# Side-chain changes in a nanobody against a Pseudomonas DUF3077 domain-containing protein

The target is a DUF3077 domain-containing protein from Pseudomonas: MKLKTTGVATFACDTPKGKVELLRVMPGLAAEEVLQDVVKMLSCMTELTRRAMARPDDVEVLMRSGYYLNGMAKALVEDLLLGLHGESGATAH

The starting nanobody, numbered sequentially like the target, is: DVQLVESGGGLVQPGGSLRLSCAASESISSFLYIAWYRQGPGEQRELVAVIWSSGSTNYADSVKGRFTISRDNAKNMVYLLMSNLRPEDTAVYYCNRPGNRPWGQGTQVTVSS

A model of the two together, with the target as the first chain:
Amino acid sequence: MKLKTTGVATFACDTPKGKVELLRVMPGLAAEEVLQDVVKMLSCMTELTRRAMARPDDVEVLMRSGYYLNGMAKALVEDLLLGLHGESGATAH
Amino acid sequence: DVQLVESGGGLVQPGGSLRLSCAASESISSFLYIAWYRQGPGEQRELVAVIWSSGSTNYADSVKGRFTISRDNAKNMVYLLMSNLRPEDTAVYYCNRPGNRPWGQGTQVTVSS
């Protein structure tokens, strides 16, 4: 049985009113496809950081974009880790 | 390896409350997370709640707003406070941590009128 997302992990975004759970991982997504997207998000974050260092006038928008990508990527990985101990992965009998 | 032992289950009426305990034989602060799962009769085990090393928590939709996971690092305890219990919460509840360890015996929660 292939590892799938649980749908329990969320991205909690910092707001002036405190942390808000802005996004939730959808359950039932195949782990391999999710991890491919995480790799793409990490690659984007690397490029955003590089450009922010080179473009002082764009730092805020570039770093804000990276913040959201980081939050989404983290939630996806957290959700997959939780799935490793689910019924599909942990119990032998 | 760290052993986790579940306790605190019982029989309760709908709308009632219970607090489950997960006792660890060693420090829980080194684990990335500790989570509660449950398995109802004839059902697959499902994730219920997680507490991350950061202190952040997440919940399955079916229990959000009714259950609260918490921990006490000094006592090596993780708790699941269950409120407004419903018959569909009837299950054996298990706690677990990252790594490939066998499940514990669990603790039975039965909600019936």

All structures and binding outcomes here are computed predictions, and none has been measured.

1. With Tyr33Trp, Asn58Tyr and Gly99Asp in place, predicted binding falls. In the starting binder, Tyr33 hydrogen-bonds to the target's Leu81 backbone and His85, Asn58 to its Thr10, and the Gly99 backbone to His85. The variant cannot be placed reliably, so the cause is unclear, and the starting design remains the running best.

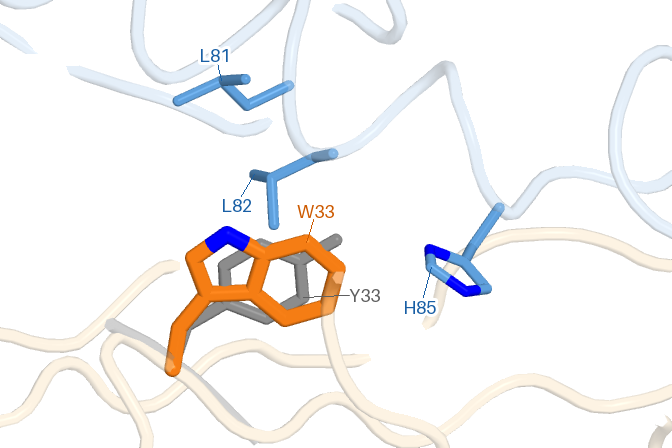
Tyr33Trp is shown with the old side chain in gray, the new in orange, and target Leu81, Leu82 and His85 in blue. Only one of the repeated predictions is pictured each time, with dashes for its possible hydrogen bonds; a bond that most other predictions lack is treated as absent in the text.

2. The changes Ser56Arg and Asn96Thr are predicted to stabilize binding, and both are carried forward. Ser56 has no consistent partner, whereas Arg56 forms a salt bridge with target Glu78 and hydrogen-bonds to the Thr10 backbone, plausibly outweighing repulsion from nearby Lys74. Thr96 rests against target His85, which Asn96 only grazes, although binder Gly99 loses its bond to that histidine.

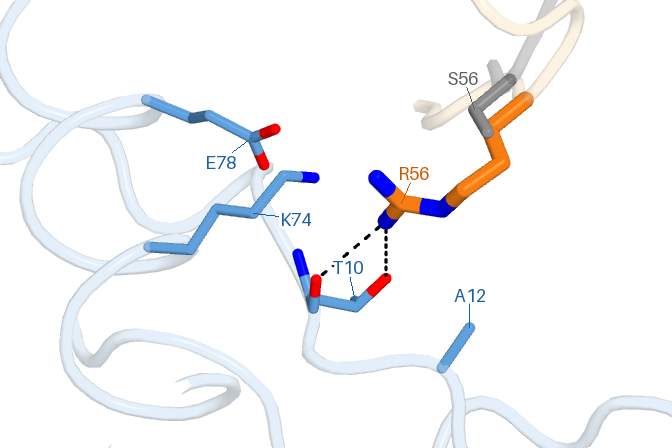
Ser56Arg is shown with target Thr10, Ala12, Lys74 and Glu78.

3. Introducing Tyr33Phe and Thr57Gln increases predicted affinity, giving a new running best. Phe33 keeps the ring packing against target Leu82 and His85 but gives up the hydrogen bond to His85, suggesting that the hydroxyl is dispensable. Either residue at 57 scarcely reaches target Glu21. Elsewhere, binder Tyr37 and Arg45 gain contacts with target Gly86.

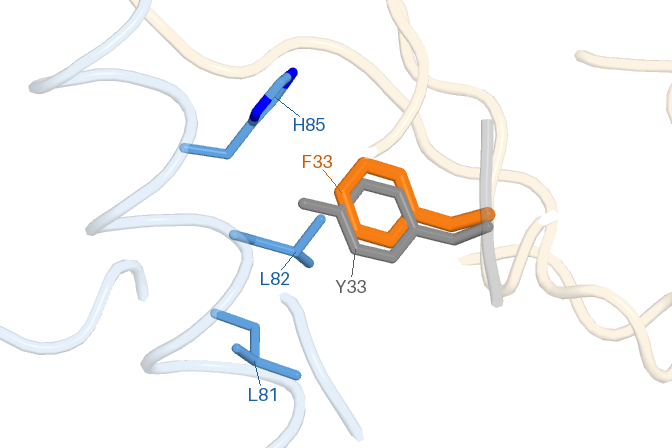
Tyr33Phe is shown with target Leu81, Leu82 and His85.

4. In terms of predicted binding, Asn58Thr with Tyr59Lys is a large step backward from the running best. Thr58 still lies against target Val8 but lacks asparagine's hydrogen bond to Thr10, perhaps because its reach is shorter. Position 59 stays marginal, while binder Arg45 and Arg97 lose their bonds to target Gly86 and His85.

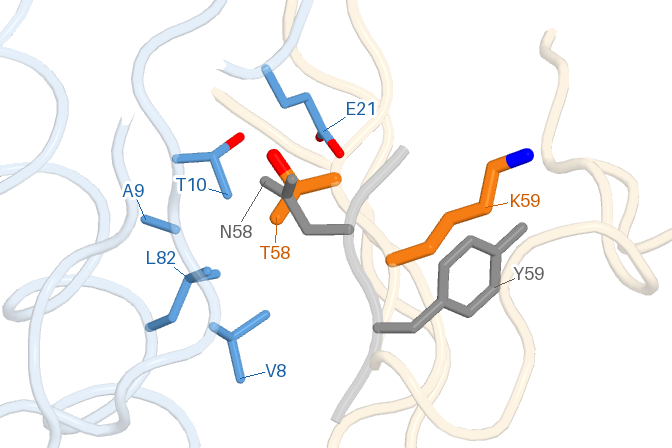
Asn58Thr and Tyr59Lys are shown with target Val8, Ala9, Thr10, Glu21 and Leu82.

5. Relative to the running best, Arg56Tyr, Arg97Phe and Pro98Ala seem to strongly disfavor the modelled complex. Tyr56 trades arginine's links to target Glu78 and Thr10 for contacts with Ala12, Lys19 and Glu21. In CDR3, Phe97 loses the backbone hydrogen bond to target His85, and Ala98 loses proline's faint contact there. The new contacts apparently cannot repay these losses.

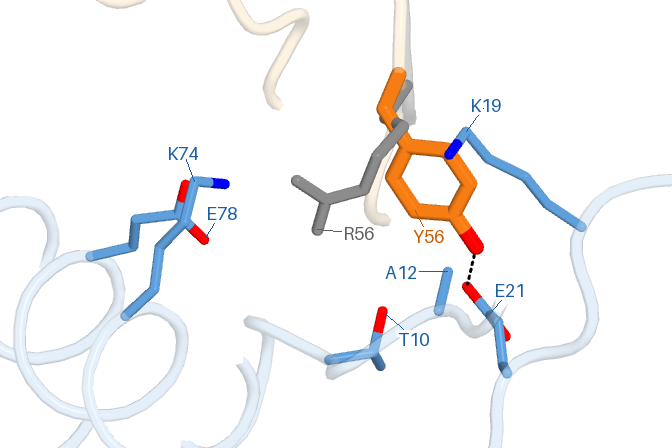
Arg56Tyr is shown with target Thr10, Ala12, Lys19, Glu21, Lys74 and Glu78.

6. For Ser54Asp, Tyr59Thr and Arg101Lys, the computed verdict is stronger binding, and all three join the running best. Unlike the unengaged serine, Asp54 forms a salt bridge with target Lys74, which may offset that lysine's closeness to binder Arg56. Positions 59 and 101 still only brush target Val8 and Ala90, while binder Asn58 gains a hydrogen bond to target Glu21.

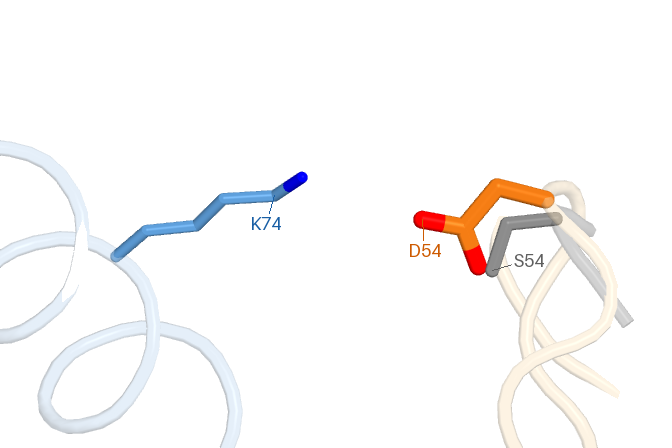
Ser54Asp is shown with target Lys74.

7. With Leu32Ile, Phe33Tyr and Arg97Lys in place, predicted binding falls sharply. Both CDR1 residues now pack against target Leu81, but position 33 leaves His85. Lys97 keeps arginine's charge yet loses its backbone bond to His85, and binder Arg45, Tyr94 and Trp103 lose contacts with target Gly86 and Thr91. Packing at Leu81 appears to be a poor substitute.

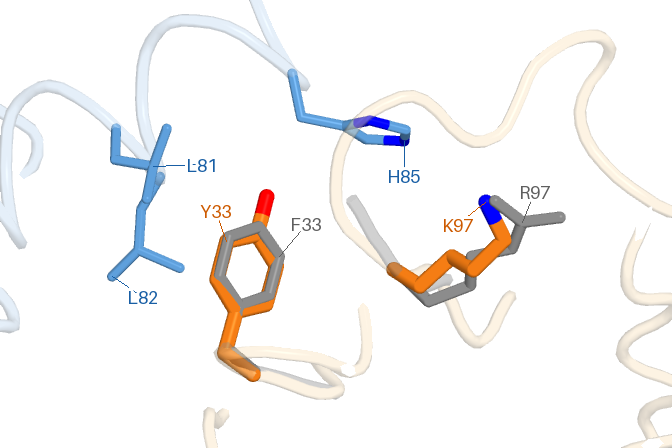
Phe33Tyr and Arg97Lys are shown with target Leu81, Leu82 and His85.

8. Introducing Phe31Tyr and Ser53Lys leaves predicted affinity essentially unchanged. Neither position holds a lasting contact with the target before or after, which probably explains why the added hydroxyl and charge matter little. Neither change is kept.

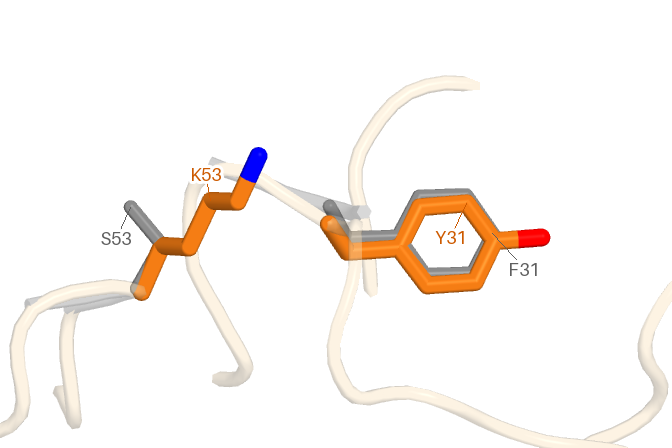
Phe31Tyr and Ser53Lys are shown on the binder.

9. In terms of predicted binding, Arg56Met with Arg97Met is a step down from the running best. Met56 settles against target Ala12 but, being neutral, cannot keep the salt bridge to Glu78. Met97 loses the backbone bond to target His85. Removing the repulsion from target Lys74 seems insufficient compensation.

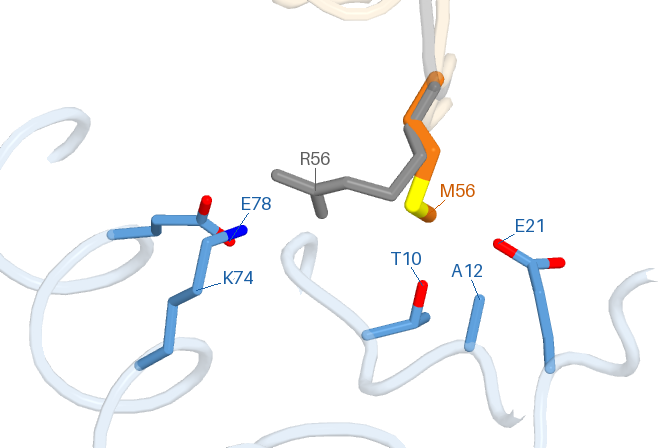
Arg56Met is shown with target Thr10, Ala12, Glu21, Lys74 and Glu78.

10. Relative to the running best, Leu32Val, Trp52Arg and Arg97His are predicted to greatly disfavor complex formation. Trp52 covers Glu78 and Leu82 on the target helix, whereas Arg52 only pairs with Glu78, and binder Asp54 loses its bridge to target Lys74. Val32 gives up a marginal contact, and His97 retains the backbone bond to target His85. Lost aromatic packing is a likely contributor, though it is not isolated.

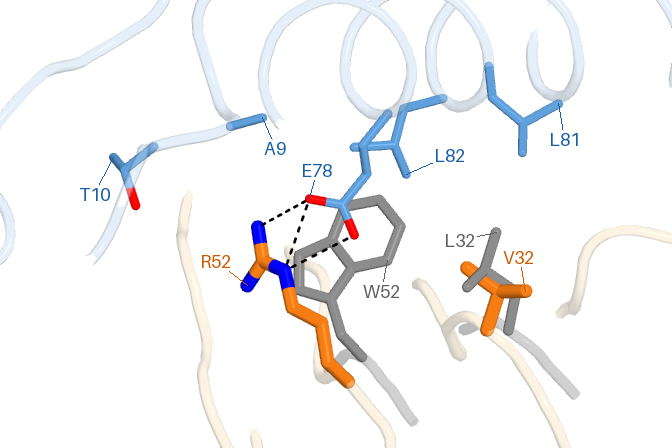
Trp52Arg and Leu32Val are shown with target Ala9, Thr10, Glu78, Leu81 and Leu82.

11. The combination of Phe33Trp, Thr59Val and Arg97Leu is computed to be strongly destabilizing for binding. Trp33 meets target Leu82 and His85 as phenylalanine does, and position 59 remains peripheral. The damage may instead reflect Leu97 losing the backbone bond to His85, along with binder Arg45 and Tyr94 releasing target Gly86 and Thr91.

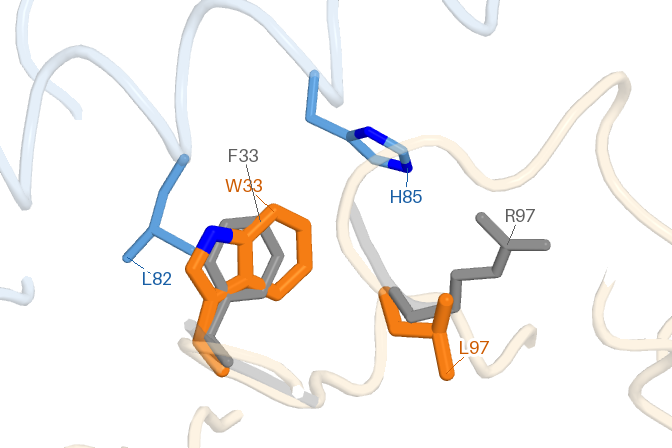
Phe33Trp and Arg97Leu are shown with target Leu82 and His85.

12. With Asn58Arg, Arg97Tyr and Lys101Val in place, expected binding drops. Arg58 forms a salt bridge with target Glu21 and bonds to the Val8 backbone, but forfeits asparagine's hydrogen bond to Thr10 and approaches the target's positive Arg24. Tyr97 keeps the backbone bond to target His85, and position 101 stays marginal. Binder Asp54 also loses its salt bridge, so the overall exchange of charge pairs may be unfavorable.

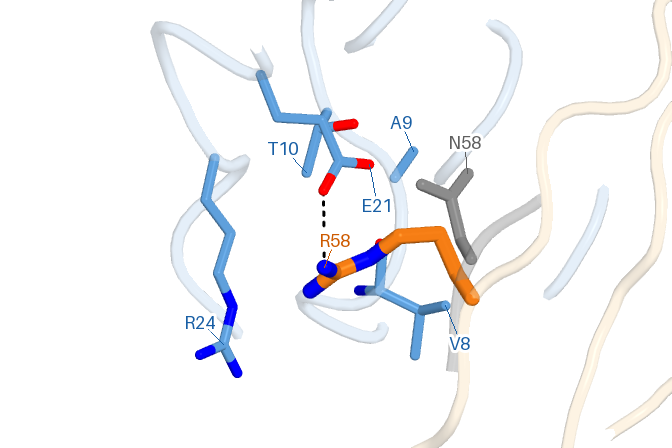
Asn58Arg is shown with target Val8, Ala9, Thr10, Glu21 and Arg24.

13. Introducing Val50Tyr, Arg56His and Arg97His greatly decreases predicted affinity. The original residues engage target Leu82, Glu78 and His85, respectively. Tyrosine may be too bulky for valine's place, and a mostly neutral histidine is a poor salt-bridge partner, but without a dependable model of this complex both ideas remain conjecture.

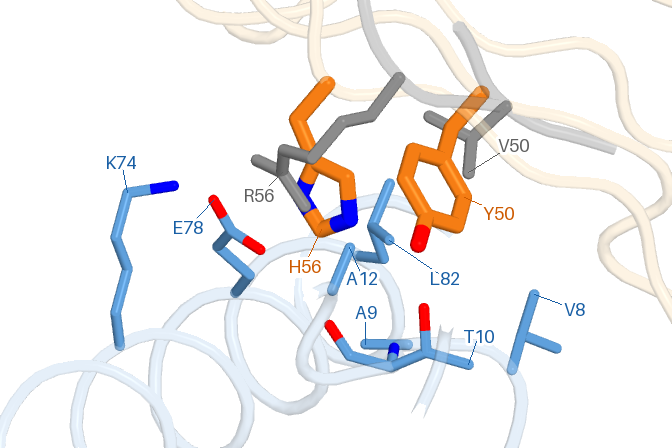
Arg56His and Val50Tyr are shown with target residues including Thr10, Lys74, Glu78 and Leu82.

14. In terms of modelled binding, Leu32Gly with Thr96Phe is a major setback from the running best. Thr96 both packs against and hydrogen-bonds to target His85, whereas Phe96 can only pack. The binder shifts, position 32 now skims target Glu78 instead of Leu81, and binder Phe33 leaves His85. Crowding by the new ring or a looser CDR1 could be responsible.

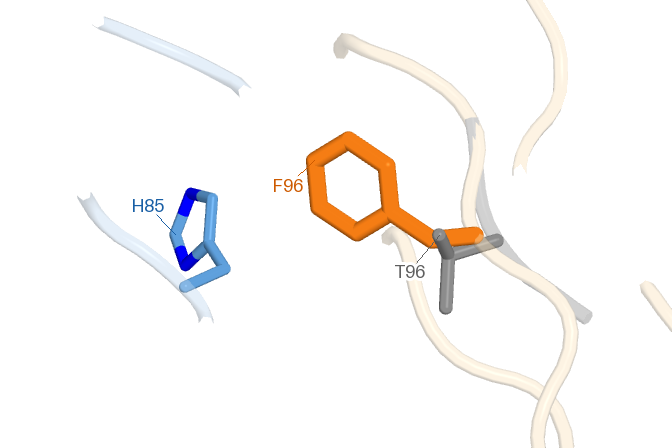
Thr96Phe is shown with target His85.

15. Relative to the running best, Phe33Leu and Gly99Pro seem to markedly disfavor the predicted complex. Leu33 retains target Leu82 but not His85, suggesting that a smaller aliphatic side chain cannot span both. Pro99, like glycine, hardly meets His85, but its rigidity might contribute to binder Arg97 losing its backbone bond there.

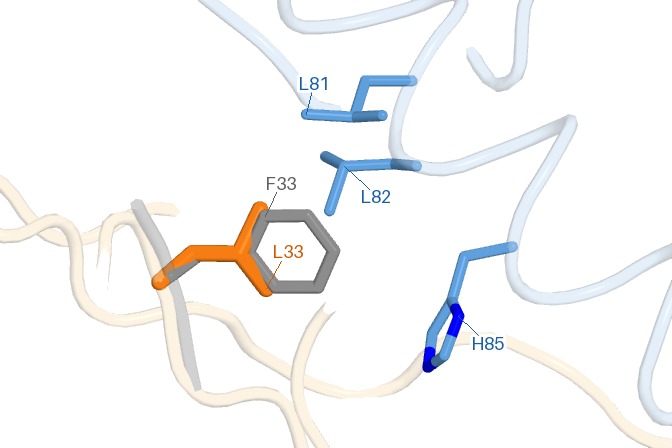
Phe33Leu is shown with target Leu81, Leu82 and His85.

16. For Trp52Lys and Pro98Asn, the computed verdict is much weaker binding. Lysine removes the broad ring lying against target Glu78 and Leu82, while asparagine replaces a proline that only grazes His85. No trustworthy arrangement emerges, so new contacts cannot explain the result, although it echoes the earlier replacement of Trp52.

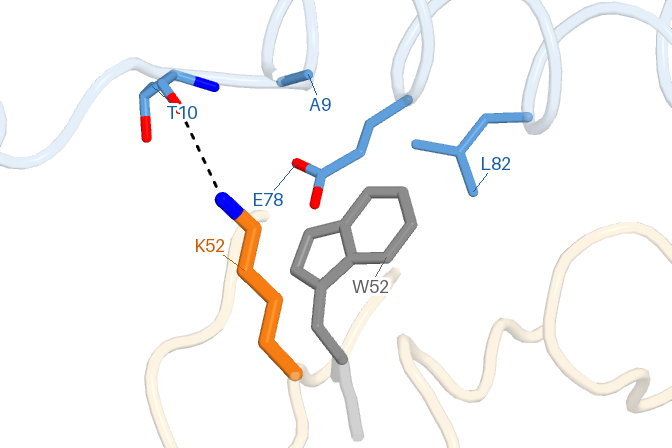
Trp52Lys is shown with target Ala9, Thr10, Glu78 and Leu82.

The best overall is design 6, which carries Tyr33Phe, Ser54Asp, Ser56Arg, Thr57Gln, Tyr59Thr, Asn96Thr and Arg101Lys. It is predicted to bind far better than the starting nanobody, with moderate confidence in the modelled interface.

Its sequence is: DVQLVESGGGLVQPGGSLRLSCAASESISSFLFIAWYRQGPGEQRELVAVIWSDGRQNTADSVKGRFTISRDNAKNMVYLLMSNLRPEDTAVYYCTRPGNKPWGQGTQVTVSS

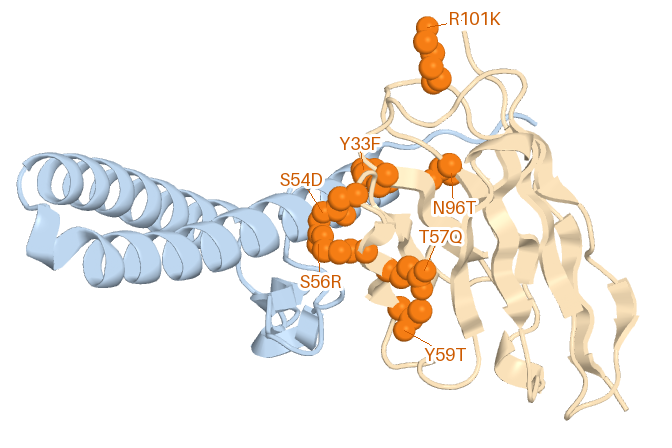
The final complex is shown with the target in pale blue, the binder in pale orange and the changed side chains as orange spheres.

The predictions favor a binder that encloses Leu82 and His85 on the target helix, although every design combines changes, so individual preferences are inferred. The core uses phenylalanine at 33, tryptophan at 52, aliphatic residues at 47 and 50, and a small hydrogen-bonding threonine at 96. Framework Tyr37, Arg45, Tyr94 and Trp103 hold the end of the helix and the following loop. Arginine is best retained at 97: its bond to His85 comes from the backbone, yet every design replacing it fares worse, even when that bond survives.

Around this core, the predictions favor complementary polar groups: an acid at 54 for target Lys74, arginine at 56 for Glu78, asparagine at 58 for Thr10 and Glu21, and aspartate at 61 for Arg24. They argue against exchanging Trp52 for a positive side chain, removing the charge at 56, adding large rings at 50 or 96, and gaining peripheral contacts at the expense of target His85.